# Fitting a nanobody to the loops of NapF

How does a binder grip a surface built largely from loops, where acidic side chains lie among aromatic rings and cysteines? Covering a nonpolar patch is favourable, but every polar group that loses its water needs a new partner. Our target, the ferredoxin-type protein NapF from Rhodobacterales, poses this problem.

The target sequence: MTQAPLLSASLGRRGFLSRKRHVQRPPWTTEARVRESCTSCGDCIRACPEAILIPGPAGTPGLDFTRGECTFCADCANACGEDVFFDITEMPWTLTAEIGSACLLTQGVSCRACSDFCETEALRFDLRAGPVGAINVDAAACTGCGACVAACPVGTITVSPEEQPAKEPVA

The starting binder, a nanobody of 116 residues: QLQLVESGGGLVQAGGSMRLSCAASGSASFVNMGWHRQAPGKQRELVAAIIFGRTDYDDSVKGRFTISRDNTKNTVYLQMNSLKVEDTAVYYCARLLLSRSIRLYWGQGTQVTVSS

Backbone model:
Amino acid sequence: MTQAPLLSASLGRRGFLSRKRHVQRPPWTTEARVRESCTSCGDCIRACPEAILIPGPAGTPGLDFTRGECTFCADCANACGEDVFFDITEMPWTLTAEIGSACLLTQGVSCRACSDFCETEALRFDLRAGPVGAINVDAAACTGCGACVAACPVGTITVSPEEQPAKEPVA
Amino acid sequence: QLQLVESGGGLVQAGGSMRLSCAASGSASFVNMGWHRQAPGKQRELVAAIIFGRTDYDDSVKGRFTISRDNTKNTVYLQMNSLKVEDTAVYYCARLLLSRSIRLYWGQGTQVTVSS
């Protein structure tokens, strides 16, 4: 371990998020599958035509949306000879775009870059929502492709798992 | 390398039914797939799509056409019922890449001719 771990007794949520560097995983993966089955061979990284896959912890695959977008082509999954990727006909992840507080629109500067790059119209410019407009996010329309990340001139857009509402009653 | 091969086309009388198949070969699997058609003198148009397991249809075929997938055979189907003469076209299976620059990978096409 190259860094000392934080003391867990006093941490809470902030300490959980600061313990180690999180890496976005490729589509159709889970941390459990990576831990249990990945051999760190790098085949999925080399297979990505958008070149957005990068080496992550211990050579396991990560994804960097500052390099580009996911086209959901599944070339990464097809290149993997192990049980790291689940059924590619299922939803690849629950990632949705979040616009940060440094957005130019909140600073009174006109900008439509992220909405112009959003093919599903999950990010829509609304002229009426603020002094120079605002971007509305429709999480249900978002695929989590990450095209908006590199498009943002101030780098304030992230994609992250959609937050779930409180659980429904069960049997 | 992905190769898409359509089959199942031919001649059918109006009101009839036909099922098209699209087989994928090579290392790629189906993710987001569509059926397109091109009638003589017309632009190629999307007819039906499967996107992350959800189906969508052009209004002109809704209720008559059904797209489906068999993952064990790596095959996508288009079931076409209540065929009309205006459904006459070359039908193409395509892999849909969902990105800023949507790119389509096409098969060779299969001719469907609906006679009155």

Every structure and binding outcome here comes from computational prediction, and none is measured. Numbering runs sequentially along each chain, not by an antibody scheme. Mutations always belong to the binder, whose binding loops are CDR1, CDR2 and CDR3. Each design is made from the best so far, the parent, and compared with it.

## Around position 100 in CDR3

If we make R100->N in CDR3, would you expect a stronger or a weaker binder? Weaker, by prediction. A long, positive side chain becomes a short, neutral amide. Neither the parent nor this design can be placed reliably on the target, however, so we cannot name a lost contact.

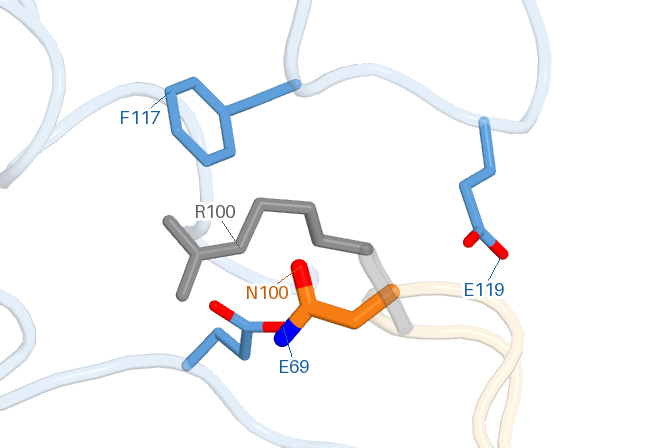
R100->N with target E69, F117 and E119, the old side chain in gray, the new in orange and the target's residues in blue. In every panel, a dashed line is a polar contact in that particular model; a bond that most other predictions lack is treated as absent in the text.

Suppose we leave R100->Y off the panel: would we miss a better binder? No, it is predicted to bind about the same, and the parent stays. The pose remains uncertain, but a neutral ring doing as well as arginine suggests that positive charge is not essential here.

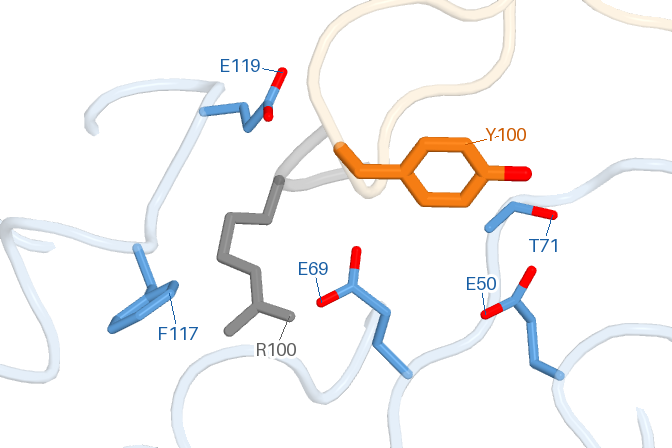
R100->Y with target E50, E69, T71, F117 and E119.

Does F30->L in CDR1, with R100->L and R103->Y in CDR3, favour binding or disfavour it? The prediction is that it disfavours it. Two positive charges go and a CDR1 ring becomes aliphatic, but we cannot blame any one of three simultaneous mutations.

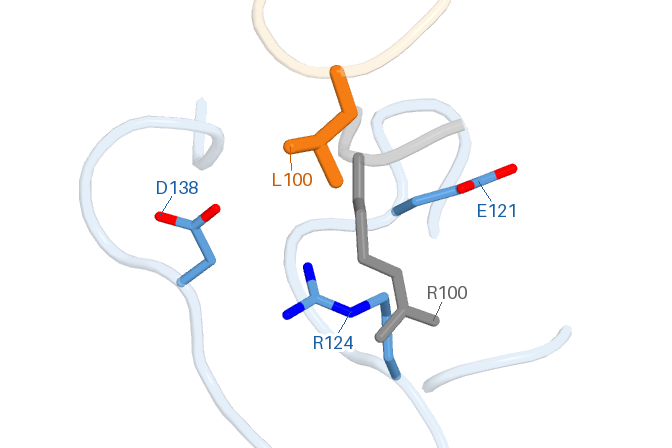
R100->L with target E121, R124 and D138, the parent overlaid on the new pose.

## Position 52 in CDR2

Is F52->E likely to hurt the interaction? Yes, it is expected to. A hydrophobic ring becomes a carboxylate, which is costly to bury, although no dependable pose tells us whether it is buried.

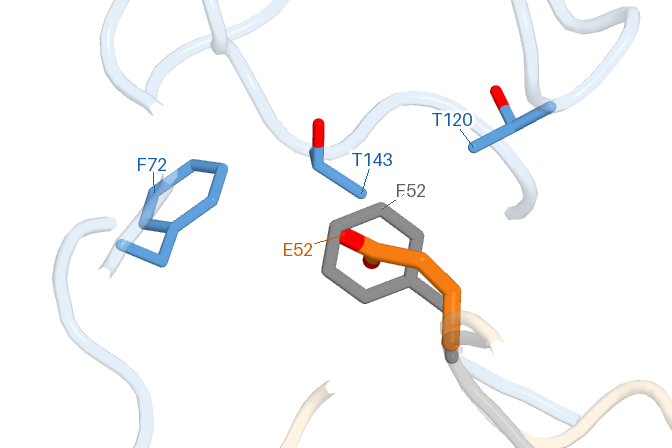
F52->E with target F72, T120 and T143, the parent overlaid on the new pose.

Does the F52->Y design hold onto the target as well as the parent? No, it is predicted to hold less well. Tyrosine keeps the ring and adds only a hydroxyl. Since both replacements add polarity and both lose, we may infer that this position prefers a nonpolar side chain.

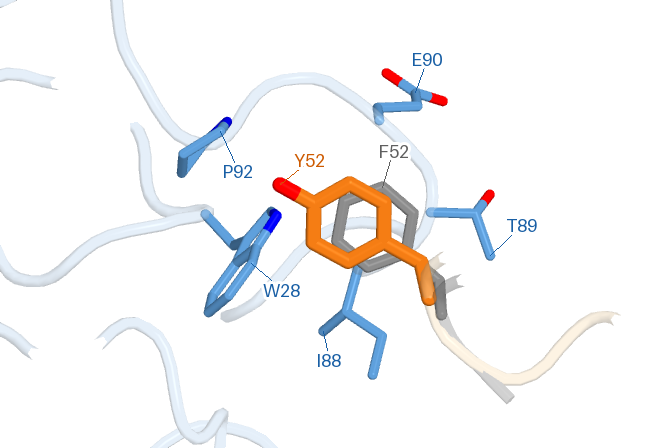
F52->Y with target W28, I88, T89, E90 and P92, the parent overlaid on the new pose.

## CDR1 and the middle of CDR3

Would A28->V in CDR1 make a stronger or a weaker candidate? Weaker, as modelled. Valine adds two methyl groups and branches close to the backbone, which may crowd the loop, though we have no trustworthy contacts to check.

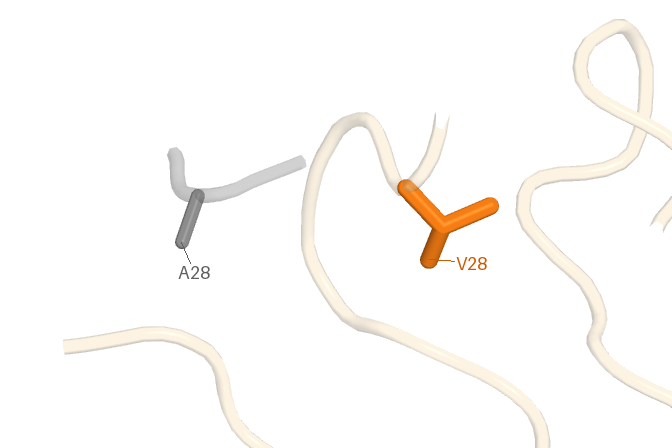
A28->V, the parent overlaid on the new pose, with no target residue near enough to draw.

If we make S99->N in CDR3, would you call the result stronger or weaker? Neither; predicted binding is comparable. One small polar side chain replaces another, and the binder still finds no definite seat.

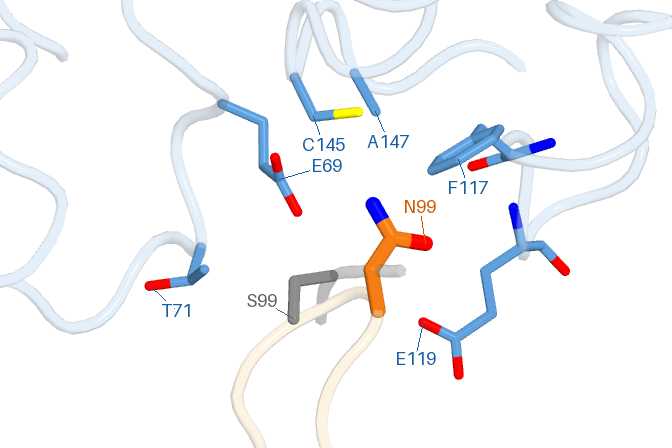
S99->N with target E69, T71, F117, E119, C145 and A147.

Would skipping the combination of A28->V and F30->L in CDR1 with S101->R in CDR3 cost us a better binder? No, its computed binding is about the same. Because A28->V alone loses ground, the other mutations seem to compensate, but without a settled pose we cannot say how.

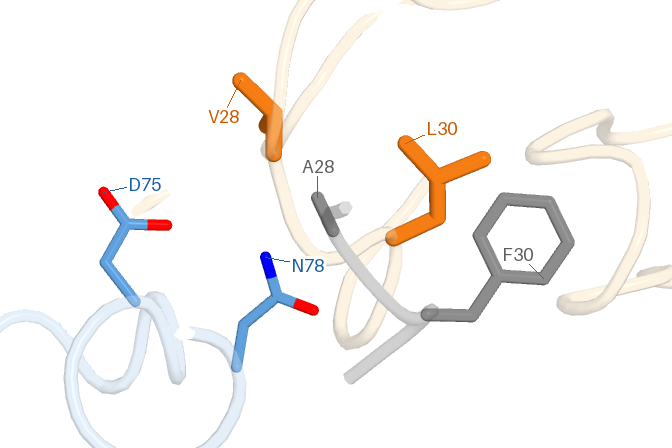
A28->V and F30->L with target D75 and N78.

Does A28->I favour binding or disfavour it? It disfavours it, in the prediction. Isoleucine branches as valine does and is larger still, so the two single mutations hint that position 28 has little room.

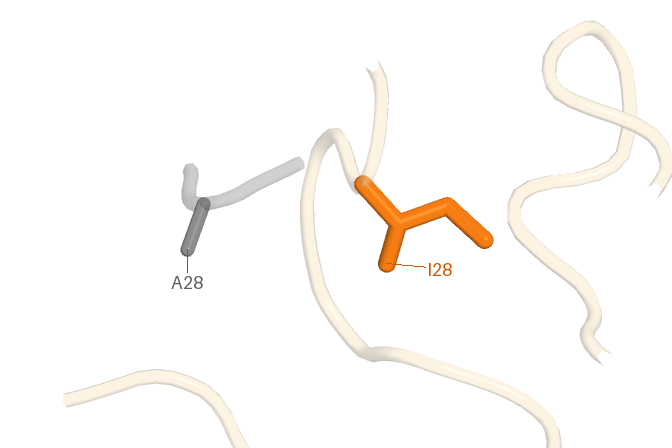
A28->I, the parent overlaid on the new pose, with no target residue near enough to draw.

Can you tell whether F30->Y in CDR1, with L98->F and S99->T in CDR3, will hurt the interaction? It is predicted to hurt. All three side chains grow, but no reliable contacts tell us which change matters.

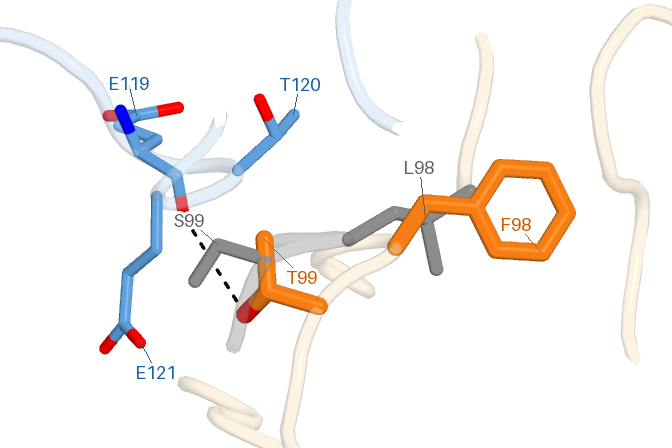
S99->T and L98->F with target E119, T120 and E121, the parent overlaid on the new pose.

Does the binder hold on as well with R100->E in CDR3? No, its modelled hold is weaker. Reversing the charge may bring repulsion from this acidic target. Charge cannot be the whole explanation, though, since neutral asparagine also loses while neutral tyrosine does not.

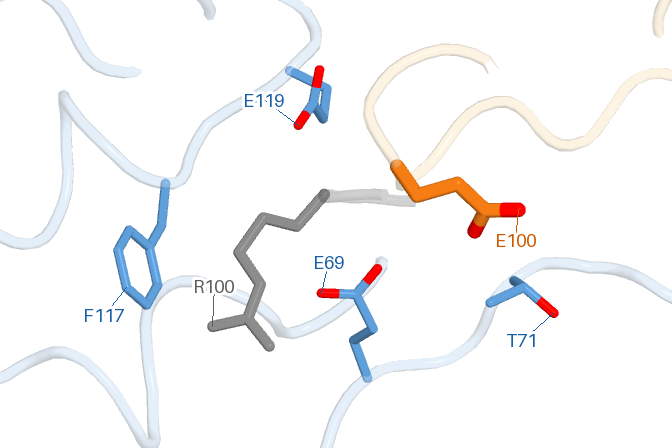
R100->E with target E69, T71, F117 and E119.

Would V31->A in CDR1 make a stronger or a weaker candidate? Far stronger, by prediction, and it becomes the parent. Where the starting design has no clear placement, this one takes a defined pose, with A31 resting against target W28. Alanine's lone methyl group apparently fits beside that broad ring, where valine may be too bulky to let the surfaces meet.

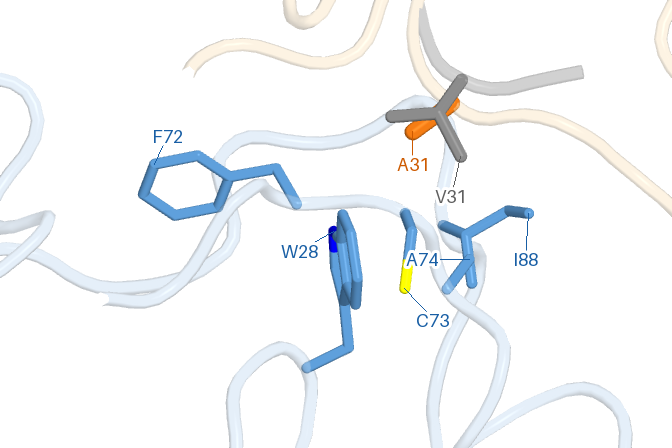
V31->A with target W28, F72, C73, A74 and I88.

If we now add A28->V in CDR1, with L97->G and S99->G in CDR3, is the binder stronger or weaker? Far weaker, as computed. In the parent, A28 grazes target N78, L97 lies against target C73, and S99 against target T71. After the mutations, the pose dissolves. Crowding at 28, lost packing and a loop loosened by two glycines are all plausible, and this design cannot separate them.

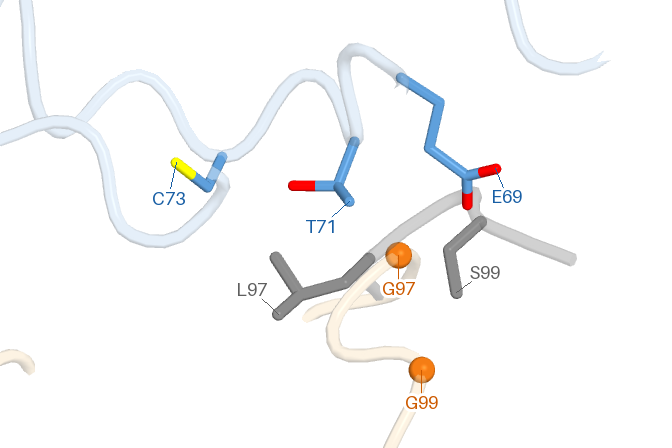
S99->G and L97->G with target E69, T71 and C73, the design overlaid on the parent's pose.

Would we miss a better binder by passing over A28->I on this parent? No, predicted binding falls sharply. Alanine only brushes target N78, yet with isoleucine the whole placement becomes uncertain. A light contact need not mean spare room: isoleucine loses on both parents, probably because of its bulk.

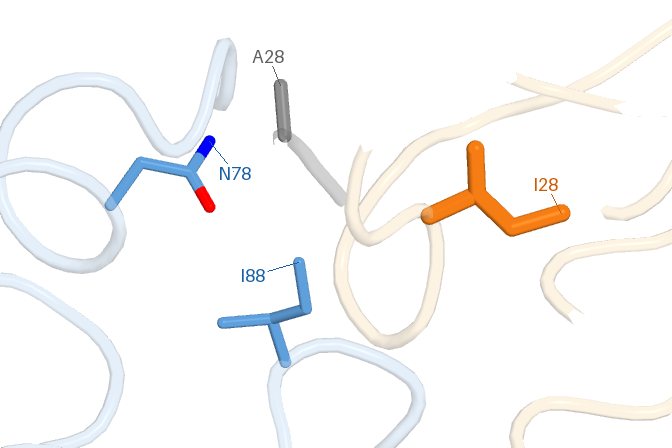
A28->I with target N78 and I88, the design overlaid on the parent's pose.

## Along CDR3 and the edge of CDR1

Does R103->Y in CDR3 favour binding or disfavour it? It is predicted to favour it, and this design becomes the parent. R103 forms a salt bridge with target E50, whereas Y103 has no lasting contact with the target.

Other contacts shift. Binder A31 gains packing against target I88, L97 gains it against target T71, and S99 gains a hydrogen bond to the backbone of target C70. Meanwhile F52 leaves target T143, S99 stops pressing on target T71, and the backbone of R100 loses its hydrogen bond to target E69. The benefit may come from this reseating, and an exposed salt bridge is often worth little because water serves both charges well.

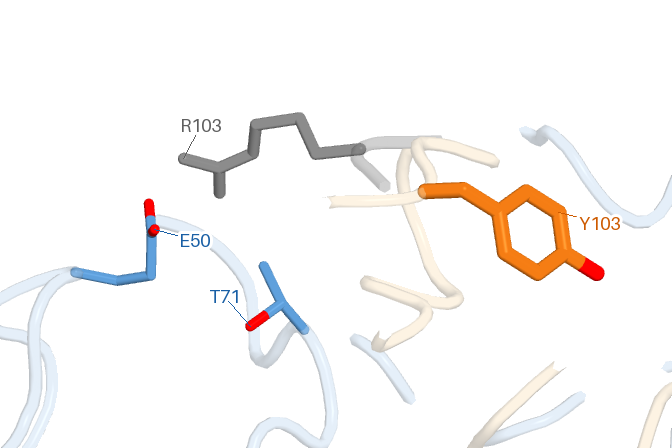
R103->Y with target E50 and T71.

Is S27->Q in CDR1, with R95->F and L97->F in CDR3, likely to hurt the interaction? Yes, the predicted loss is large. In the parent, S27 makes no persistent contact and L97 sits against target T71. R95 both hydrogen-bonds to the backbone of target C73 and forms a salt bridge with target D75. Phenylalanine can do neither job, and the new design has no reliable pose. Losing R95 is thus a natural suspect, but the other mutations may contribute.

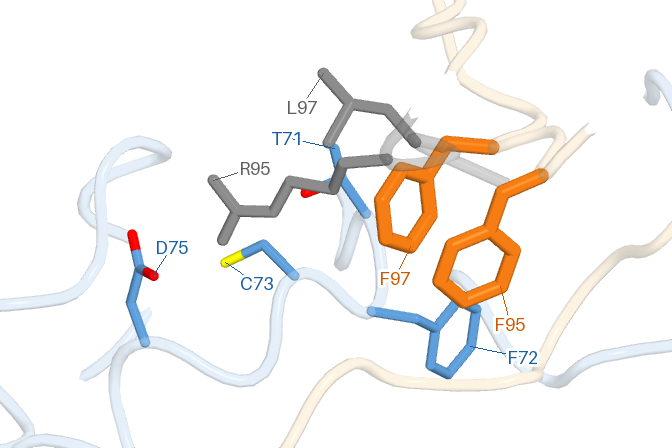
L97->F and R95->F with target T71, F72, C73 and D75.

With S29->L in CDR1, and S99->G and R100->H in CDR3, does the binder hold on as well as before? Yes, and it is predicted to hold better, so all three are kept. Position 29 retains its hydrogen bond to target N78, made through the binder's backbone. S99 hydrogen-bonds to target E69 and the backbone of target C70 and rests on target C145, whereas G99 only skims these residues and target T71 and T120.

R100 forms salt bridges with target E50 and E69 and lies along target E69 and T71. H100 instead hydrogen-bonds to target E69 through both side chain and backbone, nestles against target E69, F117 and A147, and pairs backbone to backbone with target E119. Next door, S101 gains a hydrogen bond to that same glutamate. Binder A31, L97 and L98 lose their packing against target I88, T71 and F72, respectively.

Perhaps glycine lets the loop bend so that histidine, both a ring and a hydrogen-bond donor, can meet this mixed surface. No design isolates these mutations, so the credit belongs to the set.

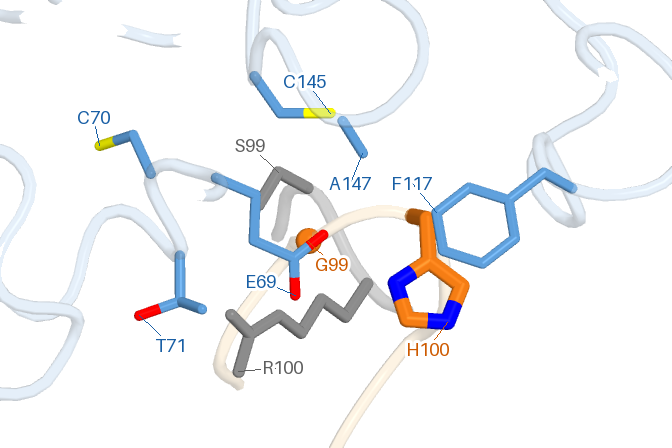
R100->H and S99->G with target E69, C70, T71, F117, C145 and A147, the parent overlaid on the new pose.

## The interface as a whole

That design is the best overall. It carries S29->L, V31->A, S99->G, R100->H and R103->Y, has a confidently modelled interface, and is predicted to bind far better than the start.

Its sequence: QLQLVESGGGLVQAGGSMRLSCAASGSALFANMGWHRQAPGKQRELVAAIIFGRTDYDDSVKGRFTISRDNTKNTVYLQMNSLKVEDTAVYYCARLLLGHSIYLYWGQGTQVTVSS

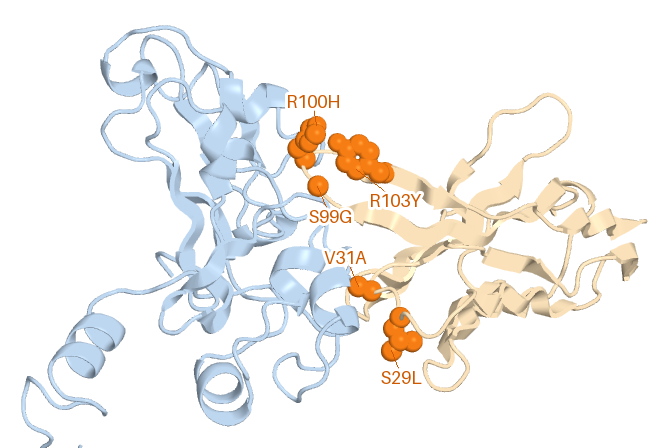
The whole final complex, with the target pale blue, the binder pale orange and side chains that differ from the start as orange spheres.

What, then, does this target want? On its nonpolar patch, the predictions favour a small alanine at binder position 31 against target W28, and phenylalanine at 52 against target W28, F72, M91 and P92. In CDR3, the favoured design keeps arginine at 95 for target D75 and the C73 backbone, and leucine at 97 against target C73. It also combines glycine at 99 with histidine at 100 and serine at 101, the last two hydrogen-bonding to target E69 and E119, respectively.

Loop shape appears to matter too, since the backbones of binder L29, G53, L98 and H100 bond to target N78, T89, T71 and E119, respectively. The binder's framework residue R69 adds packing against target T89.

The predictions discourage branched bulk at 28 and 31, added polarity at 52, and asparagine or glutamate at 100. They also caution against replacing R95 or L97, though that evidence comes only from combined mutations.